# Substitutions in a nanobody against a bacterial SnoaL-like domain-containing protein

The target was a bacterial SnoaL-like domain-containing protein: MSIQEIADRLVELCKAGDFATAHAELYADDCVSIEPDGAPVKEVKGKEGLAQKGKQFDEMMEVHGFTVSAPIVADEFFSIVLGMDATFKPTGQRSNSSEIAVYEVKDGKIVKEEFFFRPQGSGM

The starting nanobody, numbered sequentially like the target, was: EVQLVESGGGLVQPGGSLRLSCAASGFTFDNYLMAWFRQAPGKEREGVSGIEGSDGSTYYADSVKGRFTISSDNAKNTVYLQMNSLRPEDTAVYYCARIDFYDGGRSRFGFSAYWGKGTLVTVSS

Predicted complex (target, then binder):
């Protein structure tokens, strides 16, 4: 798949909230996921690590919807803005949030994702 | 080693009361959100109540507001859930959790939590 095709497919899957399919179809086995400074787990490697992050998210969050920007593609990279409307289960607080995600593509697969937002809360 | 041990579950009639305890060891509450979740058979785990260790702020799911009260006793390193006016719909396994990181629910990737093994509450005639 071209980088444009990968980006378009990722956007489609994120709009549907289907991140498991996105990881299965579009990501390399040895992919890396990078969180912003201040996150308790800054780097996760491999699809197993991504699956465990998704499980933790599902335990804590009730998602009401996602928004996804059109992708911006340059060279071996593309970016999107991901928006989320979700309730944090421990407090019942519902909020809308957004983040920038940047993806690196190599040999027709996503090998790296990096998220950008300012974490709030207790931190490390 | 962080440990959370729930107790106080049991069988109770509708309209009755129970008090759940979550005894914590290996940490103090100061910097954590402590929470109760519950999971009924065949359902997803849901949030019930939370208490901020830093300032004592409390949170309740709409389904339990006015009936349940969360509190903590820092000297005993224990969190409580007082459950009054119990209904059959409250039947579930109740879990205590320590939430290490959250950012108001924004990050898909920033949660870290420790879980107890749960205590069963059955509300039945």
């Amino acid at each position: 798949m071209s980088i444009q095709e990968i980006a378009d497919r990722l956007v489609e899957l994120c709009k549907a909230g289907d991140f498991a399919t996105a990881h299965a179809e579009l990501y390399a086995d040895d992919c890396v996921s990078i969180e912003p400074d201040g996150a308790p787990v800054k780097e996760v490697k491999g699809k197993e690590g991504l699956a465990q992050k998704g499980k933790q998210f599902d335990e804590m969050m009730e998602v009401h919807g996602f928004t996804v920007s059109a992708p911006i593609v340059a060279d071996e990279f593309f970016s999107i803005v991901l928006g989320m409307d979700a309730t944090f289960k421990p407090t019942g607080q519902r909020s809308n949030s957004s983040e920038i995600a940047v993806y690196e593509v190599k040999d027709g697969k996503i090998v790296k994702e990096e998220f950008f937002f300012r974490p709030q809360g207790s931190g490390m | 080693e962080v440990q959370l041990v729930e107790s106080g579950g049991g069988l109770v009639q509708p309209g009755g009361s129970l008090r759940l305890s979550c005894a914590a060891s290996g940490f103090t509450f100061d910097n954590y959100l402590m929470a109760w979740f519950r999971q009924a058979p065949g359902k997803e785990r849901e949030g019930v109540s939370g208490i901020e260790g830093s300032d004592g702020s409390t949170y309740y799911a709409d389904s339990v507001k006015g009936r349940f009260t969360i509190s903590s006793d820092n000297a005993k390193n224990t969190v409580y859930l007082q459950m009054n006016s119990l209904r059959p719909e409250d039947t579930a396994v109740y879990y205590c959790a320590r939430i290490d990181f959250y950012d108001g629910g924004r990050s898909r990737f920033g949660f870290s939590a420790y879980w107890g093994k749960g205590t069963l509450v059955t509300v039945s005639s």

All structures and binding effects were computed rather than measured.

## Ile99Leu

With the starting design as the baseline, Ile99Leu sharply lowered predicted affinity. In the nanobody's CDR3 loop, Ile99 had rested against target Met60 and Pro90. The mutant could not be placed reliably on the target, so its contacts offered no explanation. The starting design remained the current lead.

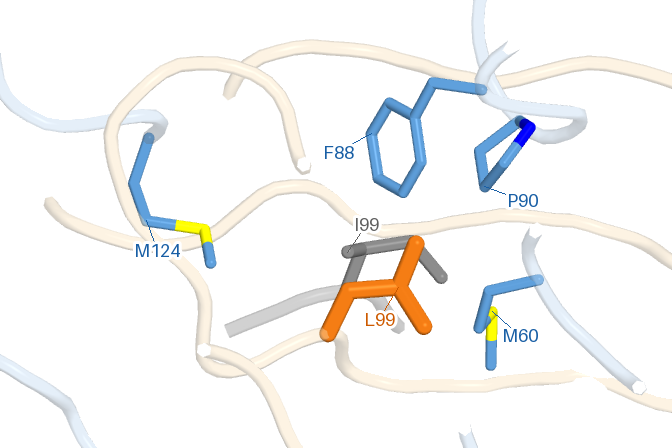
Ile99Leu near target Met60, Phe88 and Pro90, with the old side chain gray, the new one orange and target residues blue. The close-ups each come from a single predicted structure, whose polar contacts are dashed; some don't hold up in repeat predictions, and the text doesn't count them.

## Phe101Leu

Phe101Leu seemed to leave predicted affinity about where it was. This CDR3 position exchanged contact with target Pro40 for target Phe88, while binder Phe111 lost target Phe88 and gained target Gln56. These shifts may have balanced out, and the substitution was not kept.

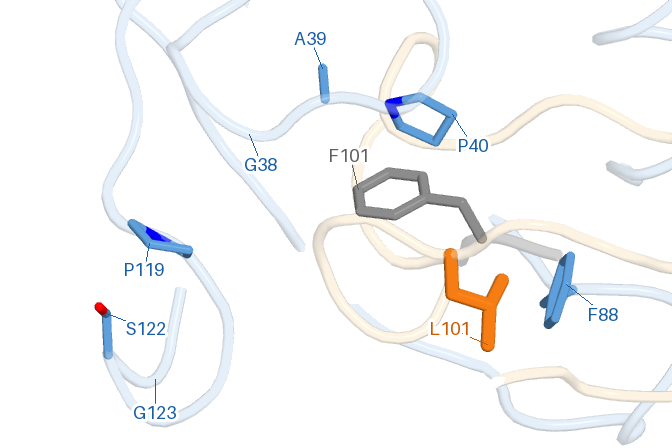
Phe101Leu near target Pro40 and Phe88.

## Phe109Ile

Judged against the current lead, Phe109Ile conferred essentially no change in modelled binding. The CDR3 phenylalanine had lain against target Glu35, Lys53 and Phe115, whereas isoleucine retained only Glu35. The ring apparently offered little advantage in these partly charged surroundings. The lead stayed as it was.

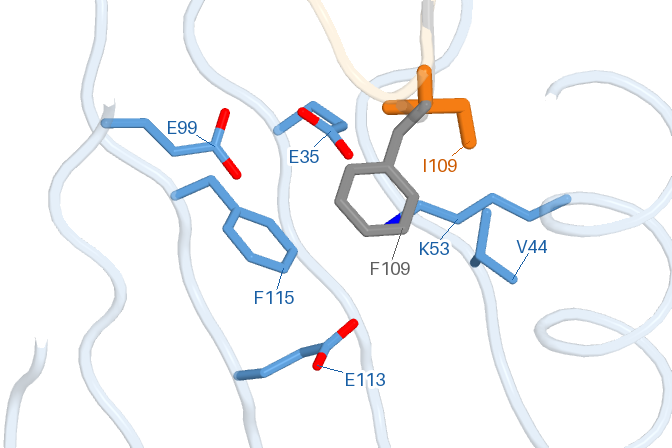
Phe109Ile near target Glu35, Lys53 and Phe115.

## Phe109His

With Phe109His swapped in, the nanobody ended up a stronger predicted binder. Histidine kept the contacts with target Lys53 and Phe115, added Pro36, Glu99 and Phe117, and formed hydrogen bonds to Lys53 and Glu99. Target Glu35, previously against the phenylalanine, now bonded to the backbone of binder Gly110.

Since phenylalanine and isoleucine had fared alike, the gain plausibly came from a ring whose nitrogens could pair with charged neighbours. This mutant became the current lead.

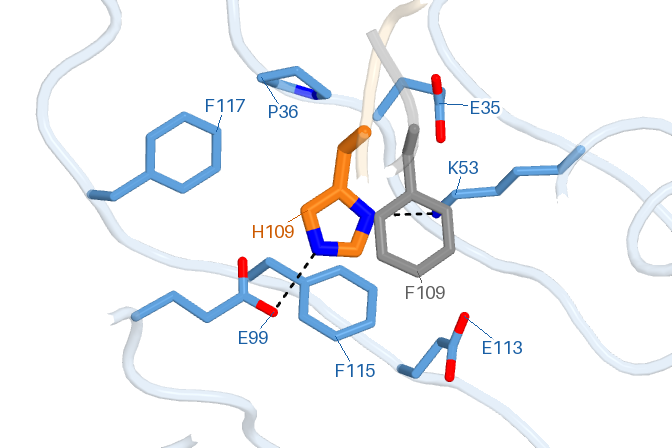
Phe109His near target Glu35, Lys53, Glu99 and Phe115.

## Arg108Pro

The predicted interface for Arg108Pro was worse than that of the current lead. Arg108, in CDR3, had formed a salt bridge with target Glu99 and contacted target Phe19, Phe57, Leu82 and Met84. Proline reached only Phe57 and Met84, suggesting that both length and charge mattered. Arginine was retained.

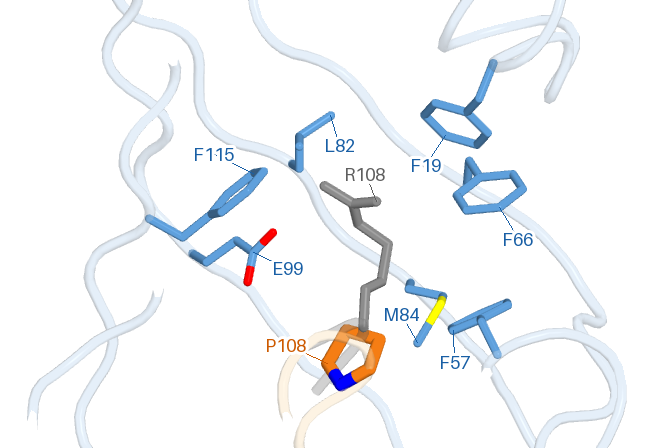
Arg108Pro near target Phe19, Phe57, Leu82, Met84 and Glu99.

## Gly104Ala

Relative to the current lead, Gly104Ala lowered computed affinity. The CDR3 glycine had just grazed target Gly121, and alanine only brushed target Phe88 and Gln93. Binder Gly110 lost its backbone hydrogen bond to target Glu35, so the added methyl group may have disturbed the loop's shape. The mutant was set aside.

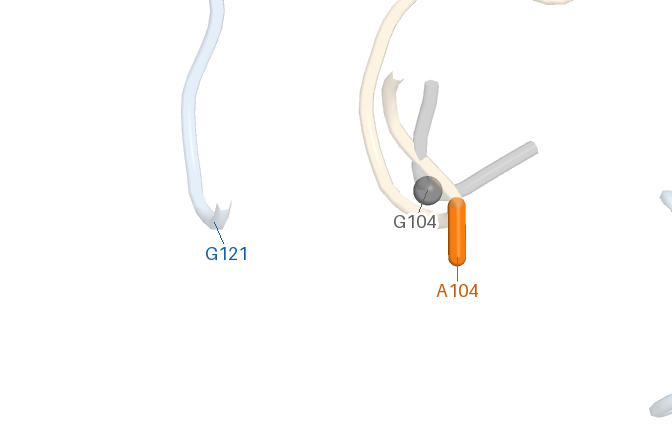
Gly104Ala near target Gly121.

## Gly105Arg

It appeared that Gly105Arg left predicted affinity lower. Glycine had made only glancing contacts from CDR3, while arginine settled against target Ser97. However, binder Arg106 lost its backbone hydrogen bond to that serine, and binder Ala35 and Ser107 lost their packing against target Pro90 and Phe117, respectively. Accommodating the large side chain probably cost more than it returned, and glycine stayed.

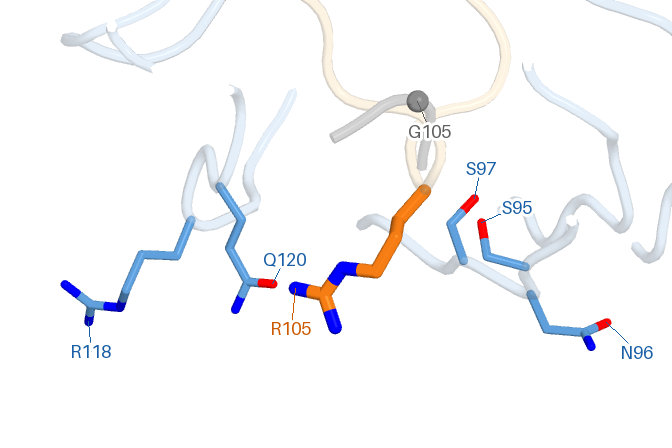
Gly105Arg near target Ser95, Asn96 and Ser97, with the old binder laid onto the new pose.

## Ser112Lys

Compared with the current lead, Ser112Lys conferred improved binding in the model. This CDR3 serine had sat against target Pro40, whereas lysine merely skimmed target Gln56, so its own contacts did not explain the gain.

Elsewhere, binder Ile99, Arg106 and Phe111 picked up target Phe88, Ser95 and Gln56, respectively, although framework Arg45 lost its backbone hydrogen bond to target Lys89. The benefit may therefore have been indirect. Lys112 joined His109 in the current lead.

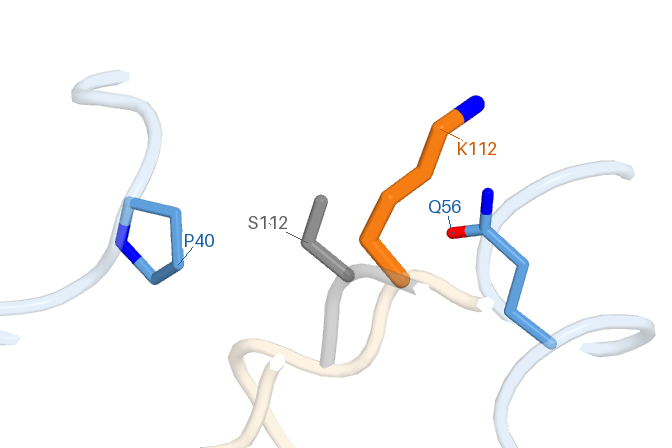
Ser112Lys near target Pro40 and Gln56.

## Arg108Pro

Swapping Arg108Pro into the updated lead again produced a weaker predicted binder. Proline held on to target Phe57 and Met84 but gave up target Leu82 and the salt bridge to Glu99. Binder Tyr102 also lost its hydrogen bond to the backbone of target Asp37. The same outcome in two backgrounds strengthened the case for arginine, which stayed.

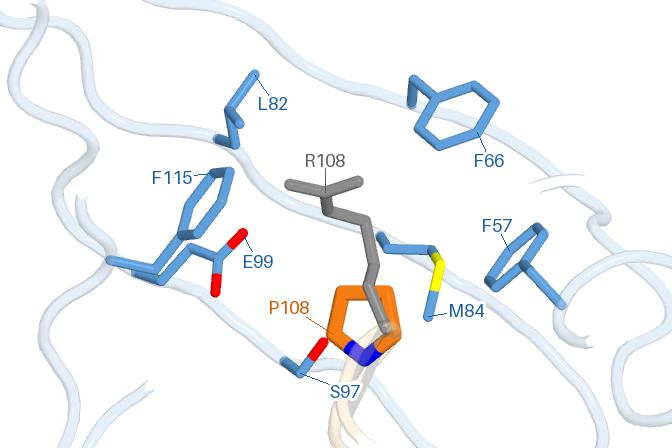
Arg108Pro near target Phe57, Leu82, Met84 and Glu99.

## Gly104Asn

For Gly104Asn, the modelled interface came out worse than the current lead's. Glycine had lightly touched target Phe88 and Gln120, and asparagine added a hydrogen bond to the latter's backbone, so the contacts did not account for the decline. Together with the alanine result, this suggested that the loop needed glycine's backbone freedom. The substitution was dropped.

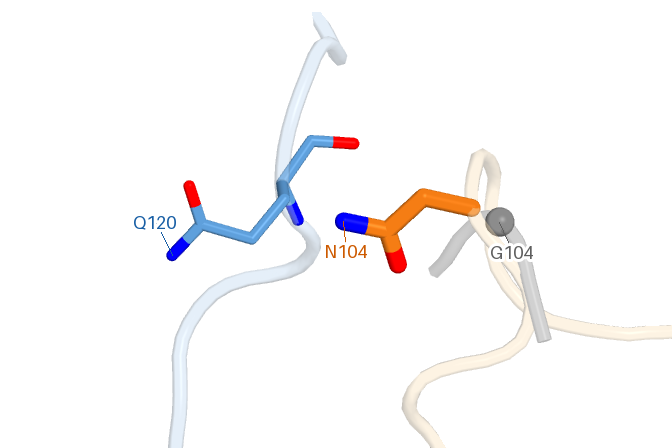
Gly104Asn near target Gln120.

## Arg108Phe

With the current lead as the baseline, Arg108Phe greatly lowered predicted affinity. The ring contacted target Phe66, Leu82, Gly83, Met84 and Glu99, but lost arginine's contact with target Phe57 and its salt bridge. As with proline, nonpolar contact apparently could not replace a charged partner for Glu99. The lead was unchanged.

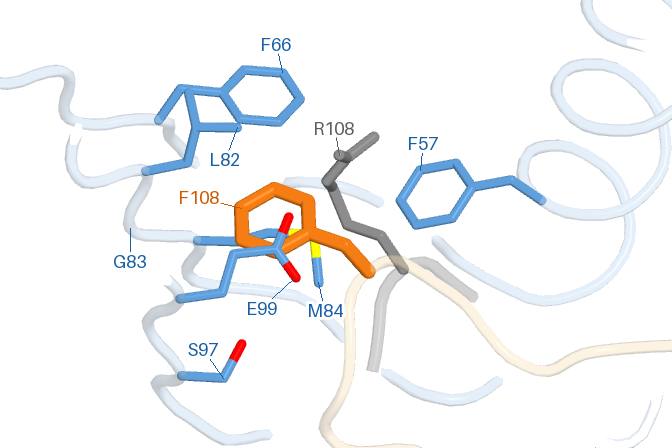
Arg108Phe near target Phe66, Leu82, Met84 and Glu99.

## Ser107Ile

Ser107Ile, it seemed, left computed affinity lower. The CDR3 serine had been at the fringe of target Met61, Met84 and Phe117, and isoleucine only brushed Phe117. Among several shifts elsewhere, binder Ile99 lost target Phe88, and binder His109 traded target Pro36 for Glu35. The added bulk may have unsettled the loop, and serine was kept.

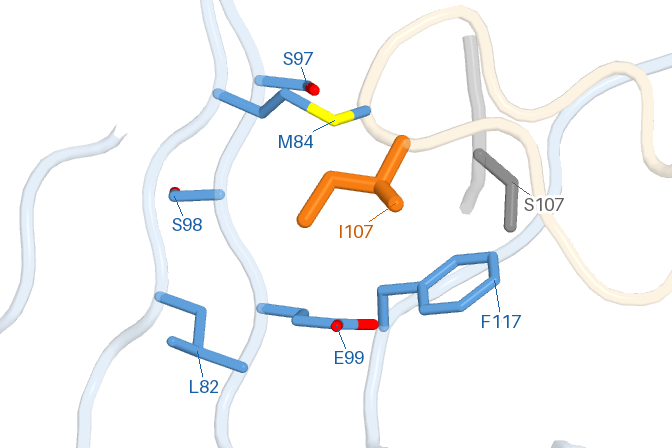
Ser107Ile near target Met84 and Phe117.

## Phe111Gln

Judged against the current lead, Phe111Gln conferred diminished predicted binding. The CDR3 phenylalanine had covered a largely hydrophobic target patch of Gln56, Phe57, Met60, Met61 and Phe88. Glutamine made only faint contact with Gln56 and the methionines, probably because its polar amide suited this surface poorly. It was not carried forward.

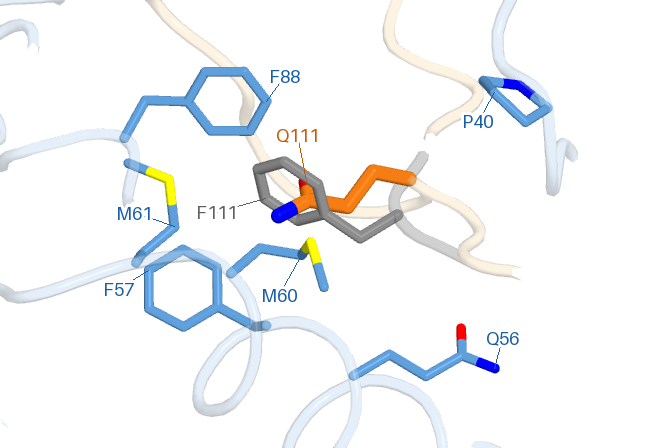
Phe111Gln near target Gln56, Phe57, Met60, Met61 and Phe88.

## Phe111Leu

Once Phe111Leu was swapped in, the nanobody was predicted to bind more strongly. Leucine stayed against target Phe57, Met60 and Met61 while releasing Gln56 and Phe88. Binder Arg45 regained its backbone hydrogen bond to target Lys89, and binder Arg108 reached target Phe115.

There were possible costs: Arg108 approached the like charge of target Lys53, and binder Phe37 and Trp115 lost target Met60. Still, leucine preserved the hydrophobic character that glutamine lacked and may have fitted more easily than phenylalanine. This mutant became the current lead.

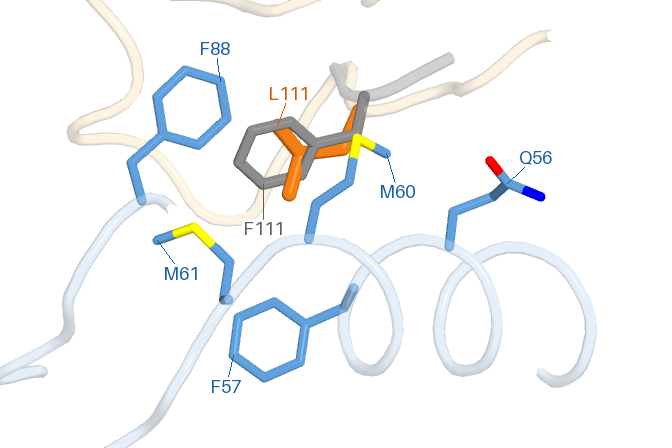
Phe111Leu near target Phe57, Met60 and Met61.

## Leu33Asn

The computed interface for Leu33Asn was poorer than that of the current lead. Leu33, in CDR1, had leaned on target Phe88, whereas asparagine found no stable contact. Binder Ala35 also lost target Pro90, and binder Arg45 lost its bond to target Lys89. The aromatic surface probably needed a nonpolar partner, and leucine was retained.

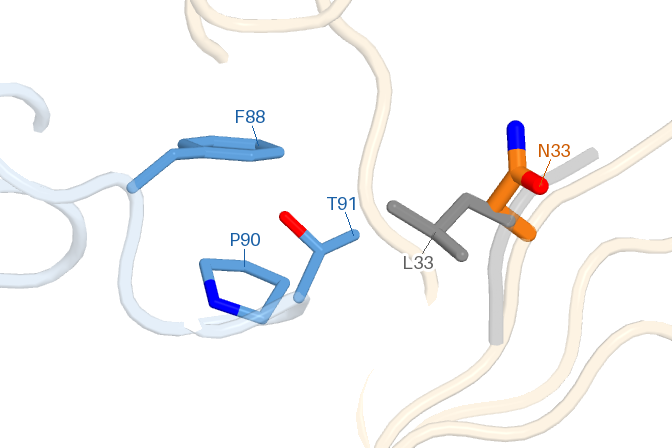
Leu33Asn near target Phe88, Pro90 and Thr91.

## Tyr102Phe

Against the current lead, Tyr102Phe kept predicted affinity roughly at baseline. At this CDR3 position, both rings contacted target Pro36, Gly38, Ala39, Phe117 and Pro119. Removing the hydroxyl eliminated a hydrogen bond to the backbone of target Asp37, and binder Arg45 again lost its bond to target Lys89. Neither seemed essential, but the substitution was not adopted.

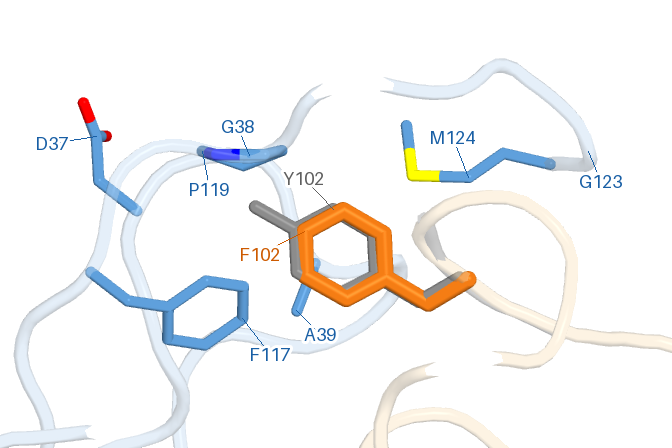
Tyr102Phe near target Asp37, Gly38, Ala39, Phe117 and Pro119.

## The final design and the target's preferences

The best design combined Phe109His, Ser112Lys and Phe111Leu. It was predicted to bind far better than the starting nanobody, with a confidently modelled interface.

Its sequence was: EVQLVESGGGLVQPGGSLRLSCAASGFTFDNYLMAWFRQAPGKEREGVSGIEGSDGSTYYADSVKGRFTISSDNAKNTVYLQMNSLRPEDTAVYYCARIDFYDGGRSRHGLKAYWGKGTLVTVSS

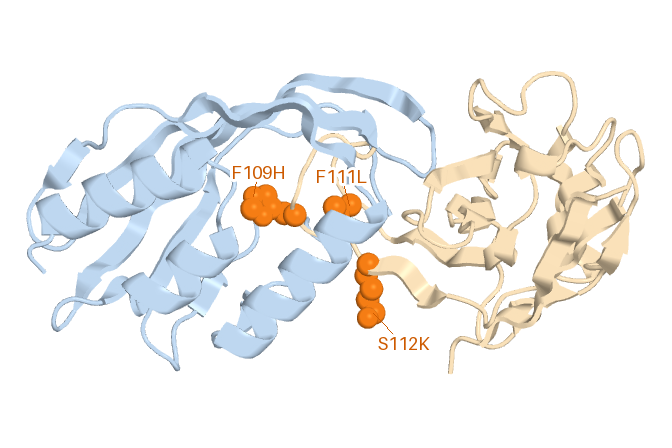
The whole final complex, with the target pale blue, the binder pale orange and the side chains changed by Phe109His, Phe111Leu and Ser112Lys as orange spheres.

The predictions favored an interface carried mainly by CDR3. Binder position 108 did best with arginine, long enough to span hydrophobic residues and pair with target Glu99. Position 109 preferred histidine, bonding to target Lys53 and Glu99, and position 111 preferred a medium-sized hydrophobic side chain against target Phe57, Met60 and Met61. Lysine was favored at binder position 112, although the reason was unclear.

Around this core, the models favored keeping binder Leu33 and Ile99 against the target's Phe88 region, and accepted either tyrosine or phenylalanine at 102. They disfavored removing the binder's charge at 108, placing polar amides at 33 or 111, enlarging Gly104, Gly105 or Ser107, and even exchanging Ile99 for its isomer leucine.